Designing a minibinder against a Kelch repeat protein

The binder covers a patch of strands and loops on a Kelch repeat protein from Trichostrongylus colubriformis, where hydrophobic side chains lie among charged ones. All structures and binding effects here are model predictions, and experiments might show something different.

Target sequence: MRFDDSNTSFHMKMDSILPYDVEGQCCALHNGYIYIIGGYDGISVTDTIVRYSISDKSSEVLPTRLSTARENHVCEVIFDRYVVVMAGWDGRQALDSVEIFKIIEESPYLIPTGIELSLCQSRNRPASVSIDL

Starting binder sequence: ELSFEELMKIFLRFFKAAGVSDDDLEQLDRALKRGKSEEEKLLVLVVFFRFYARASANSDSDDASDGSSFVFFVFDRASRRDRDRFLELFVFRR

The predicted pose of the binder on its target:
């Protein structure tokens, strides 16, 4: 597979950024950087966060780590300032927790906010109202 | 216009009416109190809503109605600037 110049280059960057294959990670794009969070490295579920510079094509393993190693989780950038990481699997059970980091311009680049949520999905009722009046 | 505190109370009531468990509402309340700013509190609401929207999507429904009632409720109570922020936050790209 070509590794340099297509709409699939994002996929290629993952394979070429990390020292080993990682699956089930999530990615958050902010201000020309990709934060590659967690996943499974073929041996274990990881709590590692990598910051990849798109312009420099270089990466850095951050000092900041997930509180809980997870894969198949979801992450988003909200308010152009926060990385939110939710749910997934820790290698033993499905997770109902959320971790929230603030993005800053200096190392360690992601700082835990101290906001903690742990939500029980098994008690979810659909919030949907099928018809607006 | 509503104050931010009044808006928070409306959201909590809405989530309770939507069937969010008492345990999850307590988690939400604790997280809101830990927020040090209106931005952090709004962040908590957005995160809580997105978590529940994801859980609702697991019910194998093609309808996008699960989030729209919440958005309309917020529109009735929020300032126009807050409406624009809520639209950005709650409307999924898909």
């Amino acid at each position: 597979m070509r590794f340099d110049d297509s709409n699939t280059s994002f996929h290629m960057k993952m394979d070429s950024i990390l020292p080993y294959d990682v699956e089930g990670q999530c990615c958050a794009l902010h201000n020309g950087y990709i934060y590659i969070i967690g996943g499974y490295d073929g041996i274990s579920v990881t709590d590692t966060i990598v910051r990849y510079s798109i312009s420099d094509k270089s990466s850095e393993v951050l000092p900041t780590r997930l509180s809980t190693a997870r894969e198949n989780h979801v992450c988003e950038v909200i308010f152009d300032r926060y990385v939110v990481v939710m749910a997934g699997w820790d290698g033993r059970q499905a997770l109902d927790s959320v971790e929230i980091f603030k993005i800053i311009e200096e190392s360690p680049y992601l700082i835990p906010t101290g906001i903690e949520l742990s939500l029980c999905q098994s008690r979810n009722r659909p919030a949907s109202v099928s018809i607006d009046l | 216009e509503l104050s931010f505190e009044e808006l928070m109370k409306i959201f909590l009531r809405f989530f309770k009416a939507a069937g969010v468990s008492d345990d999850d509402l307590e988690q939400l309340d604790r997280a809101l109190k830990r927020g040090k700013s209106e931005e952090e509190k709004l962040l908590v609401l957005v995160v809580f809503f997105r978590f529940y929207a994801r859980a609702s999507a697991n019910s194998d429904s093609d309808d996008a109605s699960d989030g729209s009632s919440f958005v309309f409720f917020v529109f009735d109570r929020a300032s126009r600037r807050d409406r624009d922020r809520f639209l950005e936050l709650f409307v999924f790209r898909r």

The 94-residue binder lays helix 3 across target I78, F79, V84, M86 and I100, while helix 2 follows the target loop around L117 and L119. Every mutation is in the binder, and each design is compared with the template, the best design so far.

What does G19Q/L43F do to the starting binder? It is predicted to be harmful, with no reliable bound structure. Binder L43, in helix 3, nestles against target I78, F79, Y82 and I100, where a rigid ring may fit poorly. Loop residue G19 has no lasting contact, but losing its flexibility could also matter.

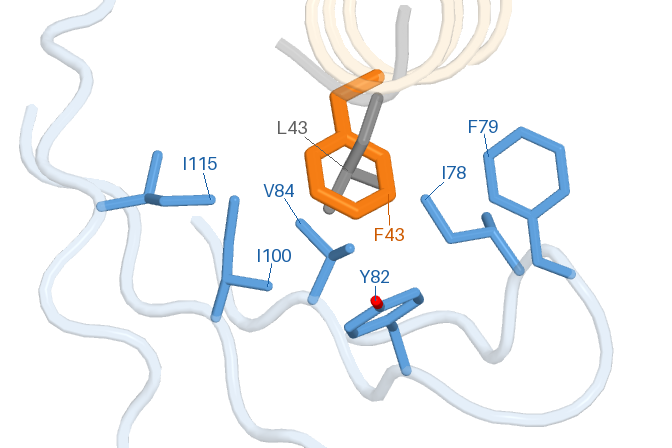
L43F beside target I78, F79, Y82 and I100, with the old side chain gray, the new one orange and target residues blue. In every panel, a dashed line is a polar contact in that particular model; only those that persist from model to model count as bonds in the text.

How does D24Y/V46W/A55S/D66L fare? It is predicted to diminish binding, and its placement is uncertain. Binder D24, in helix 2, hydrogen-bonds to the backbone of target C120, while V46, in helix 3, touches target I78 and F79. Large aromatics could disturb either site. Binder A55 and D66 make no regular contact.

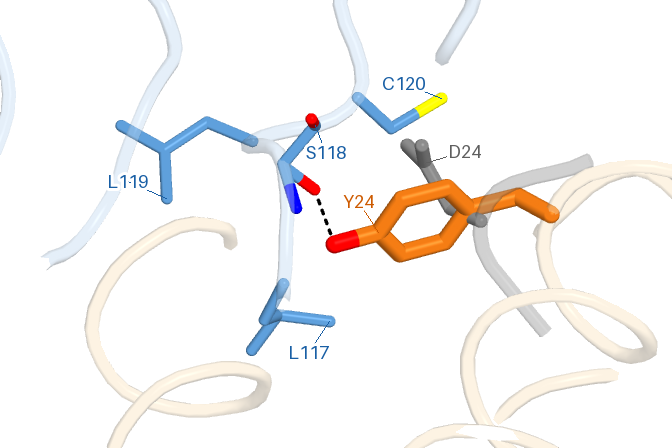
D24Y near target L119 and C120.

What follows from A18L/Q27R, in helices 1 and 2? The pair is predicted to be harmful and yields no dependable binding position. Binder A18 only grazes target P126, and Q27 brushes target E116 through L119. Both replacements are larger, but such faint contacts leave the loss unexplained.

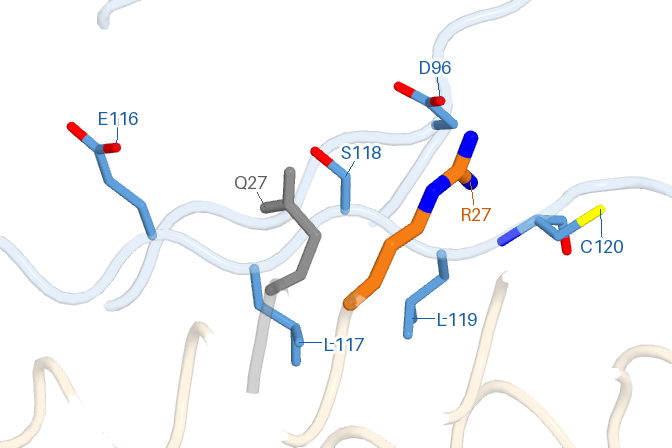
Q27R beside the target stretch from E116 to C120.

What about E39D/E40R/L43M/S56I, all in helix 3? Binding is predicted to diminish, with no settled docking. Binder E39 forms a salt bridge with target R81 and a hydrogen bond with target Y82, which the shorter aspartate may struggle to reach. The design also reshapes L43 and reverses a charge near target Y82, so the cause is unclear.

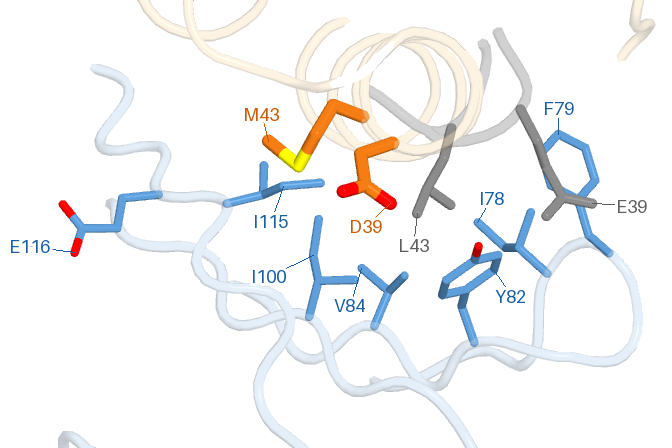
L43M and E39D, laid onto the template's pose, near target I78, F79 and Y82.

How does the binder respond to G19A/E40K/F51L/D66Y? The set is predicted to be harmful, leaving the complex poorly defined. Binder F51, in helix 3, covers target M86, D96, V98, L119 and Q121. Leucine offers less surface, but the two loop mutations and the charge reversal at E40 could equally be responsible.

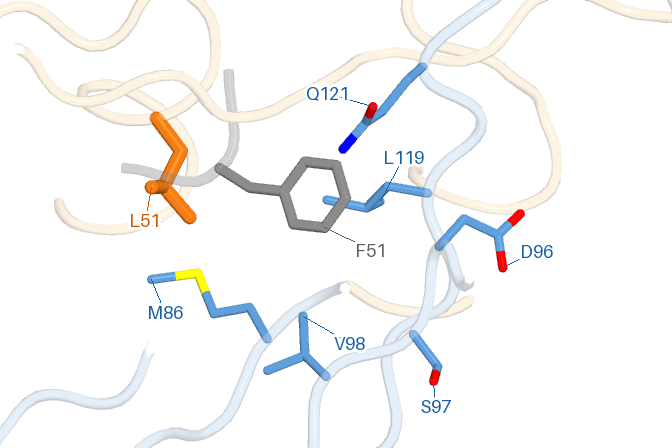
F51L, laid onto the template's pose, near target M86, V98 and L119.

Does D66A/L89V, in a loop and helix 5, matter? It is predicted to diminish binding, and no convincing arrangement emerges. Neither residue consistently touches the starting target surface, so an effect on the binder's own fold is one possibility.

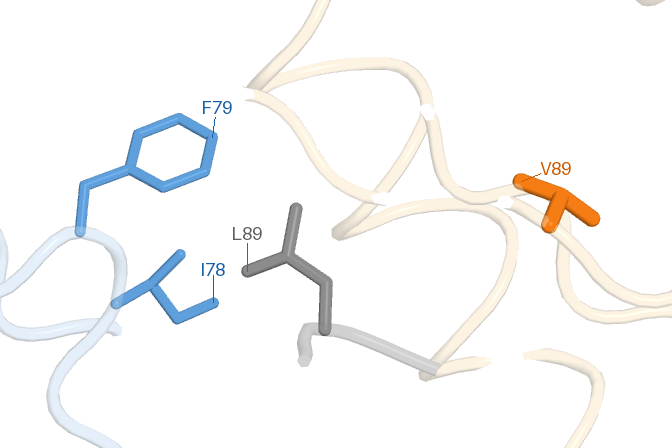
L89V, laid onto the template's pose, with target I78 and F79.

What comes of R50K/A64R/F72E/F92R? It is predicted to be helpful and becomes the template. In helix 3, binder K50 keeps arginine's salt bridge to target E76 and also rests against target I78. Lysine's slim chain may suit a spot where charge adjoins hydrophobic surface. The other mutations make no stable contact here, though swapping phenylalanines for charged residues could influence the fold and share the credit.

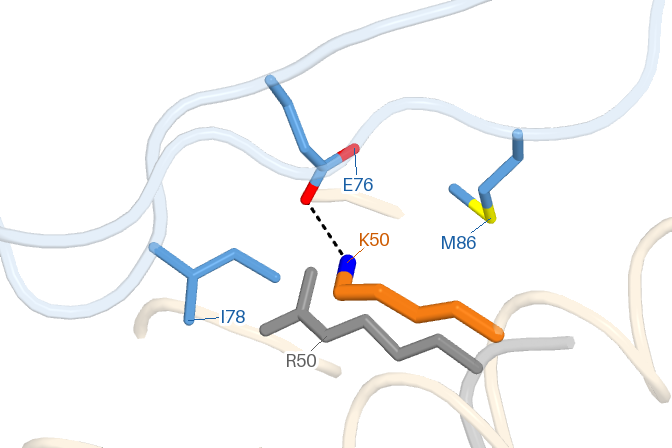
R50K with target E76, I78 and M86.

What does Q27I/A31E do in helix 2? It is predicted to be harmless, and the template stays. Binder I27 meets target L117, while E31 keeps alanine's contact with L117 and hydrogen-bonds to the backbone of target E116. The binder shifts, gaining contacts with target I115 and L117 but losing the bond from its R34 to the backbone of target G114. These changes may cancel.

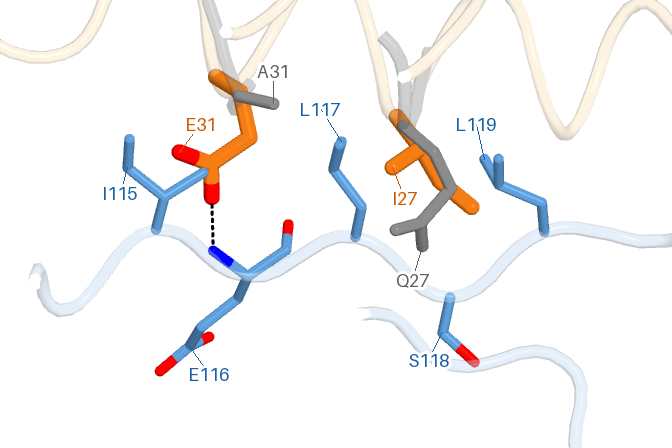
A31E and Q27I beside target E116 and L117.

And S56V/F70Q, in helices 3 and 4? This pair is predicted to leave binding about the same and is not kept. Binder S56 skims target N124, but neither new residue holds a contact. The binder moves and its L89 leaves target F79, apparently at little cost.

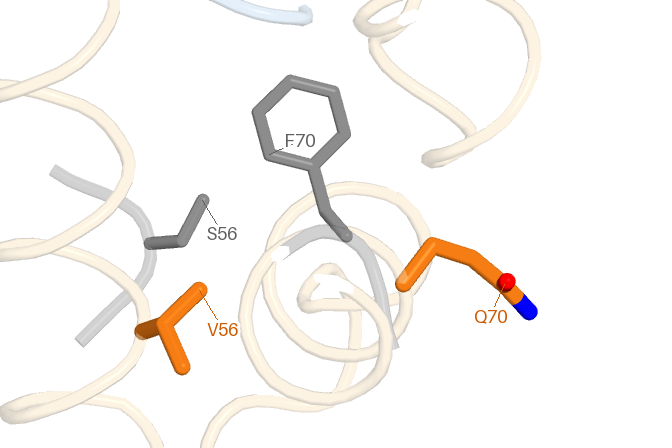
S56V and F70Q, with the old binder laid onto the new pose and no target residue near enough to draw.

Where does Q27E/L43Y lead? It is predicted to be very harmful, with no trustworthy bound structure. Tyrosine brings bulk and a hydroxyl to leucine's place against target I78, F79 and Y82, while binder E27 adds negative charge near target E116. Every design replacing L43 has lost ground, suggesting a close fit, though each carries other mutations.

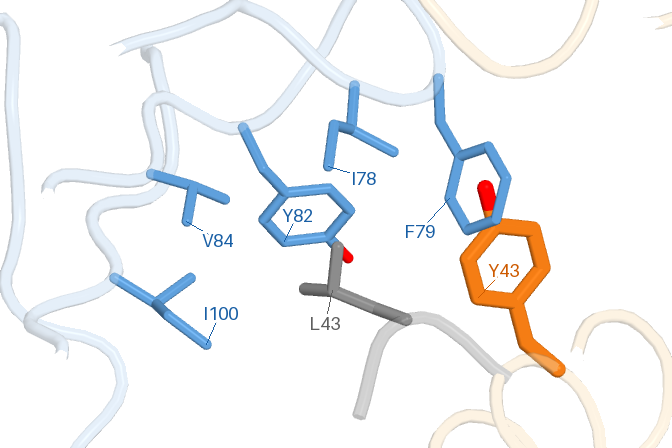
L43Y, laid onto the template's pose, among target I78, F79 and Y82.

What is the effect of Q27N/F51Q? It is predicted to be harmless, without displacing the template. Binder Q51 gives up the ring's contact with target M86, stays against target V98 and L119, and hydrogen-bonds to the backbone of target D96. Binder N27 bonds to the backbone of target S118. These polar contacts may make up for lost hydrophobic surface.

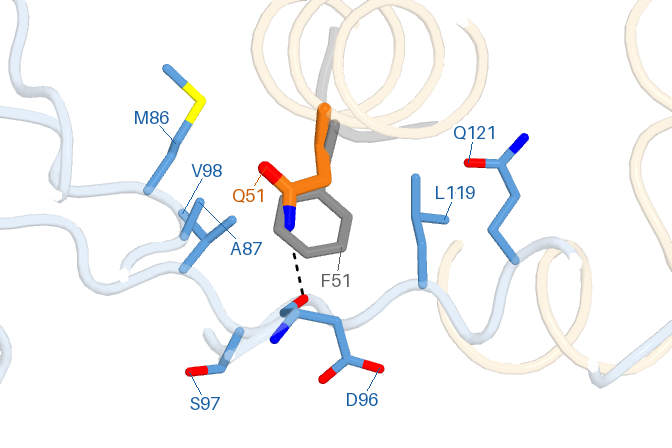
F51Q near target M86, D96, V98 and L119.

How does F51L/R93S turn out? It is predicted to boost binding, and both mutations enter the template. Binder L51 keeps target D96, V98 and L119, trading M86 for S118. Binder K50 now reaches target M86 and R54 reaches target A87, perhaps because the smaller leucine lets helix 3 settle. In helix 5, S93 lies against target F79, whereas arginine only brushed target E76. The earlier loss with F51L may therefore reflect its companions or its template.

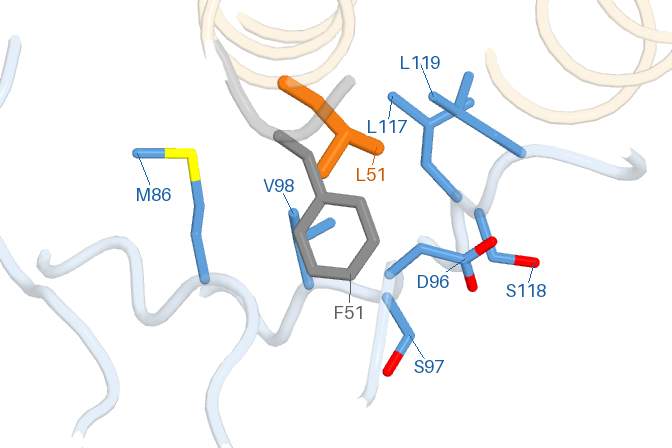
F51L with target D96, V98, S118 and L119.

What happens with G19E/L51F? Binding is predicted to diminish. The restored ring regains target M86, but the binder shifts. Although its D24 gains packing on target C120, its K50 loses packing on target E76 and M86, and its R54 leaves target A87. This supports leucine at 51, with a caveat: binder E19 makes no contact, yet every design replacing G19 has fared worse.

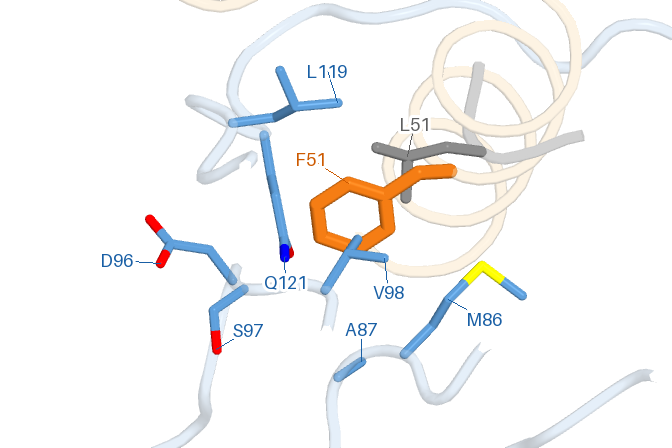
L51F near target M86, A87, V98 and L119.

What does A31I/E39V bring? It is predicted to diminish binding sharply, leaving the binder's position unresolved. Valine cannot reproduce binder E39's salt bridge to target R81 or hydrogen bond to target Y82, a plausible cause. Branched isoleucine might also sit poorly against target L117, although position 31 has accepted the larger glutamate.

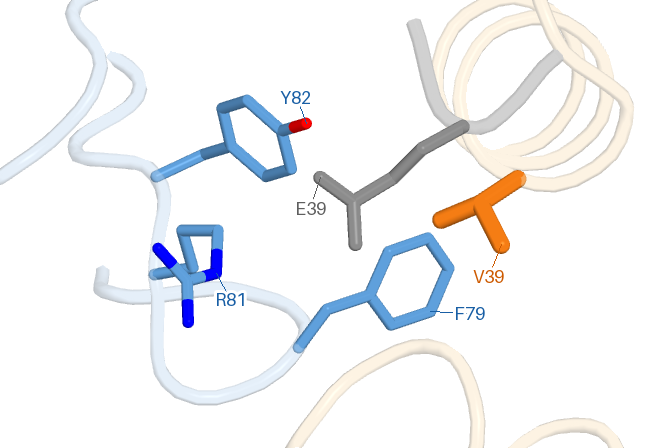
E39V beside target F79, R81 and Y82.

How about Q27R/A53I? It is predicted to be harmless, and the template is unchanged. Binder R27 hydrogen-bonds to target S118 and the backbone of L119 and lies along L119 and C120, while I53, in helix 3, makes no lasting contact. Extra bonds need not help at an exposed edge, where water competes for them. Arginine is tolerated here, so the earlier loss may owe more to A18L or to that template.

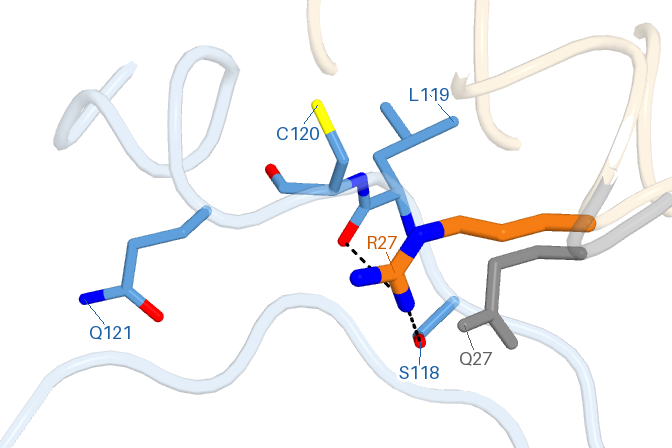
Q27R along target S118, L119 and C120.

What does R34Q/F86V, in helices 2 and 5, change? It is predicted to boost binding greatly and becomes the template. Binder R34 had only fleeting contact with target G114 and E116, whereas Q34 rests on target I115 and hydrogen-bonds to the backbone of E116. A shorter, neutral amide may fit this loop better. Binder E40, L51 and R92 gain contact with target Y82, M86 and F79 respectively, while K50 leaves target I78. Binder V86 has no steady contact but may contribute through the fold.

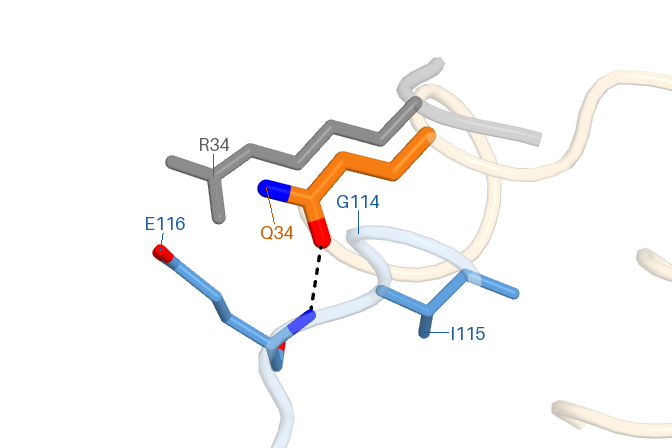
R34Q beside target G114, I115 and E116.

What results from F49A/G67A, in helix 3 and a loop? It is predicted to be very harmful. Neither position holds the target before or after, yet binder L43 loses target I100 and R92 loses target F79, even as K50 regains target I78. Removing a large ring or stiffening the loop may disturb the structure that supports the interface.

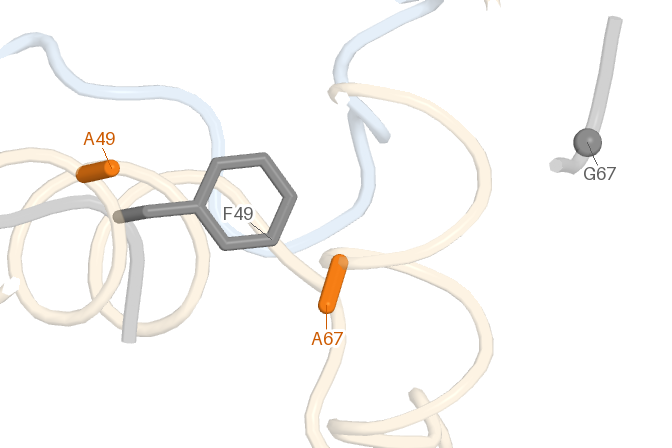
F49A and G67A, with no target residue close enough to draw.

The best design overall carries R34Q/R50K/F51L/A64R/F72E/F86V/F92R/R93S. It is predicted to bind far better than the start, with a confidently modelled interface.

Final binder sequence: ELSFEELMKIFLRFFKAAGVSDDDLEQLDRALKQGKSEEEKLLVLVVFFKLYARASANSDSDDRSDGSSFVEFVFDRASRRDRDRVLELFVRSR

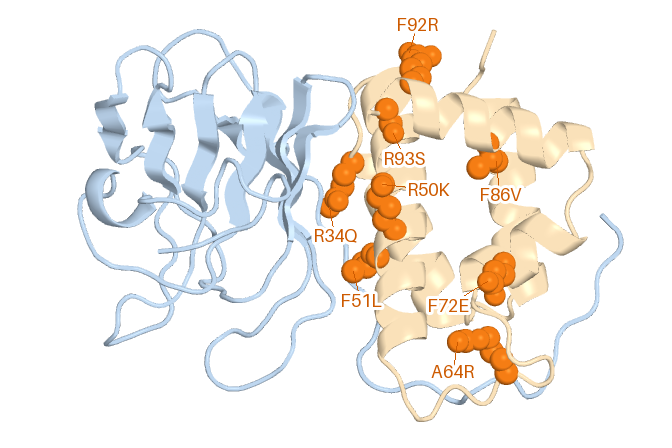
The final complex, with the target pale blue, the binder pale orange and side chains that differ from the start as orange spheres.

For this target, the predictions favor a center of moderately sized aliphatic side chains: binder L43 against target I78, F79, Y82 and I100, V47 against target V84, V98, I100 and L117, and L51 against target M86, V98 and L119. Binder F48 adds cover over target L117 and L119, and helix 5, with a small serine at 93, closes against target F79.

Around that center, they favor well-placed polar groups: glutamate at 39 for target R81 and Y82, lysine at 50 for target E76, glutamine at 34 for the backbone of target E116, and aspartate at 24 for target R123 and the backbone of C120. Position 27 accepts several side chains without a clear gain.

The predictions argue against aromatics at 43, shortening or neutralizing E39, and casually replacing binder G19, D66, F49 or G67, which may support the fold. Since mutations always came in groups, each of these preferences remains an inference.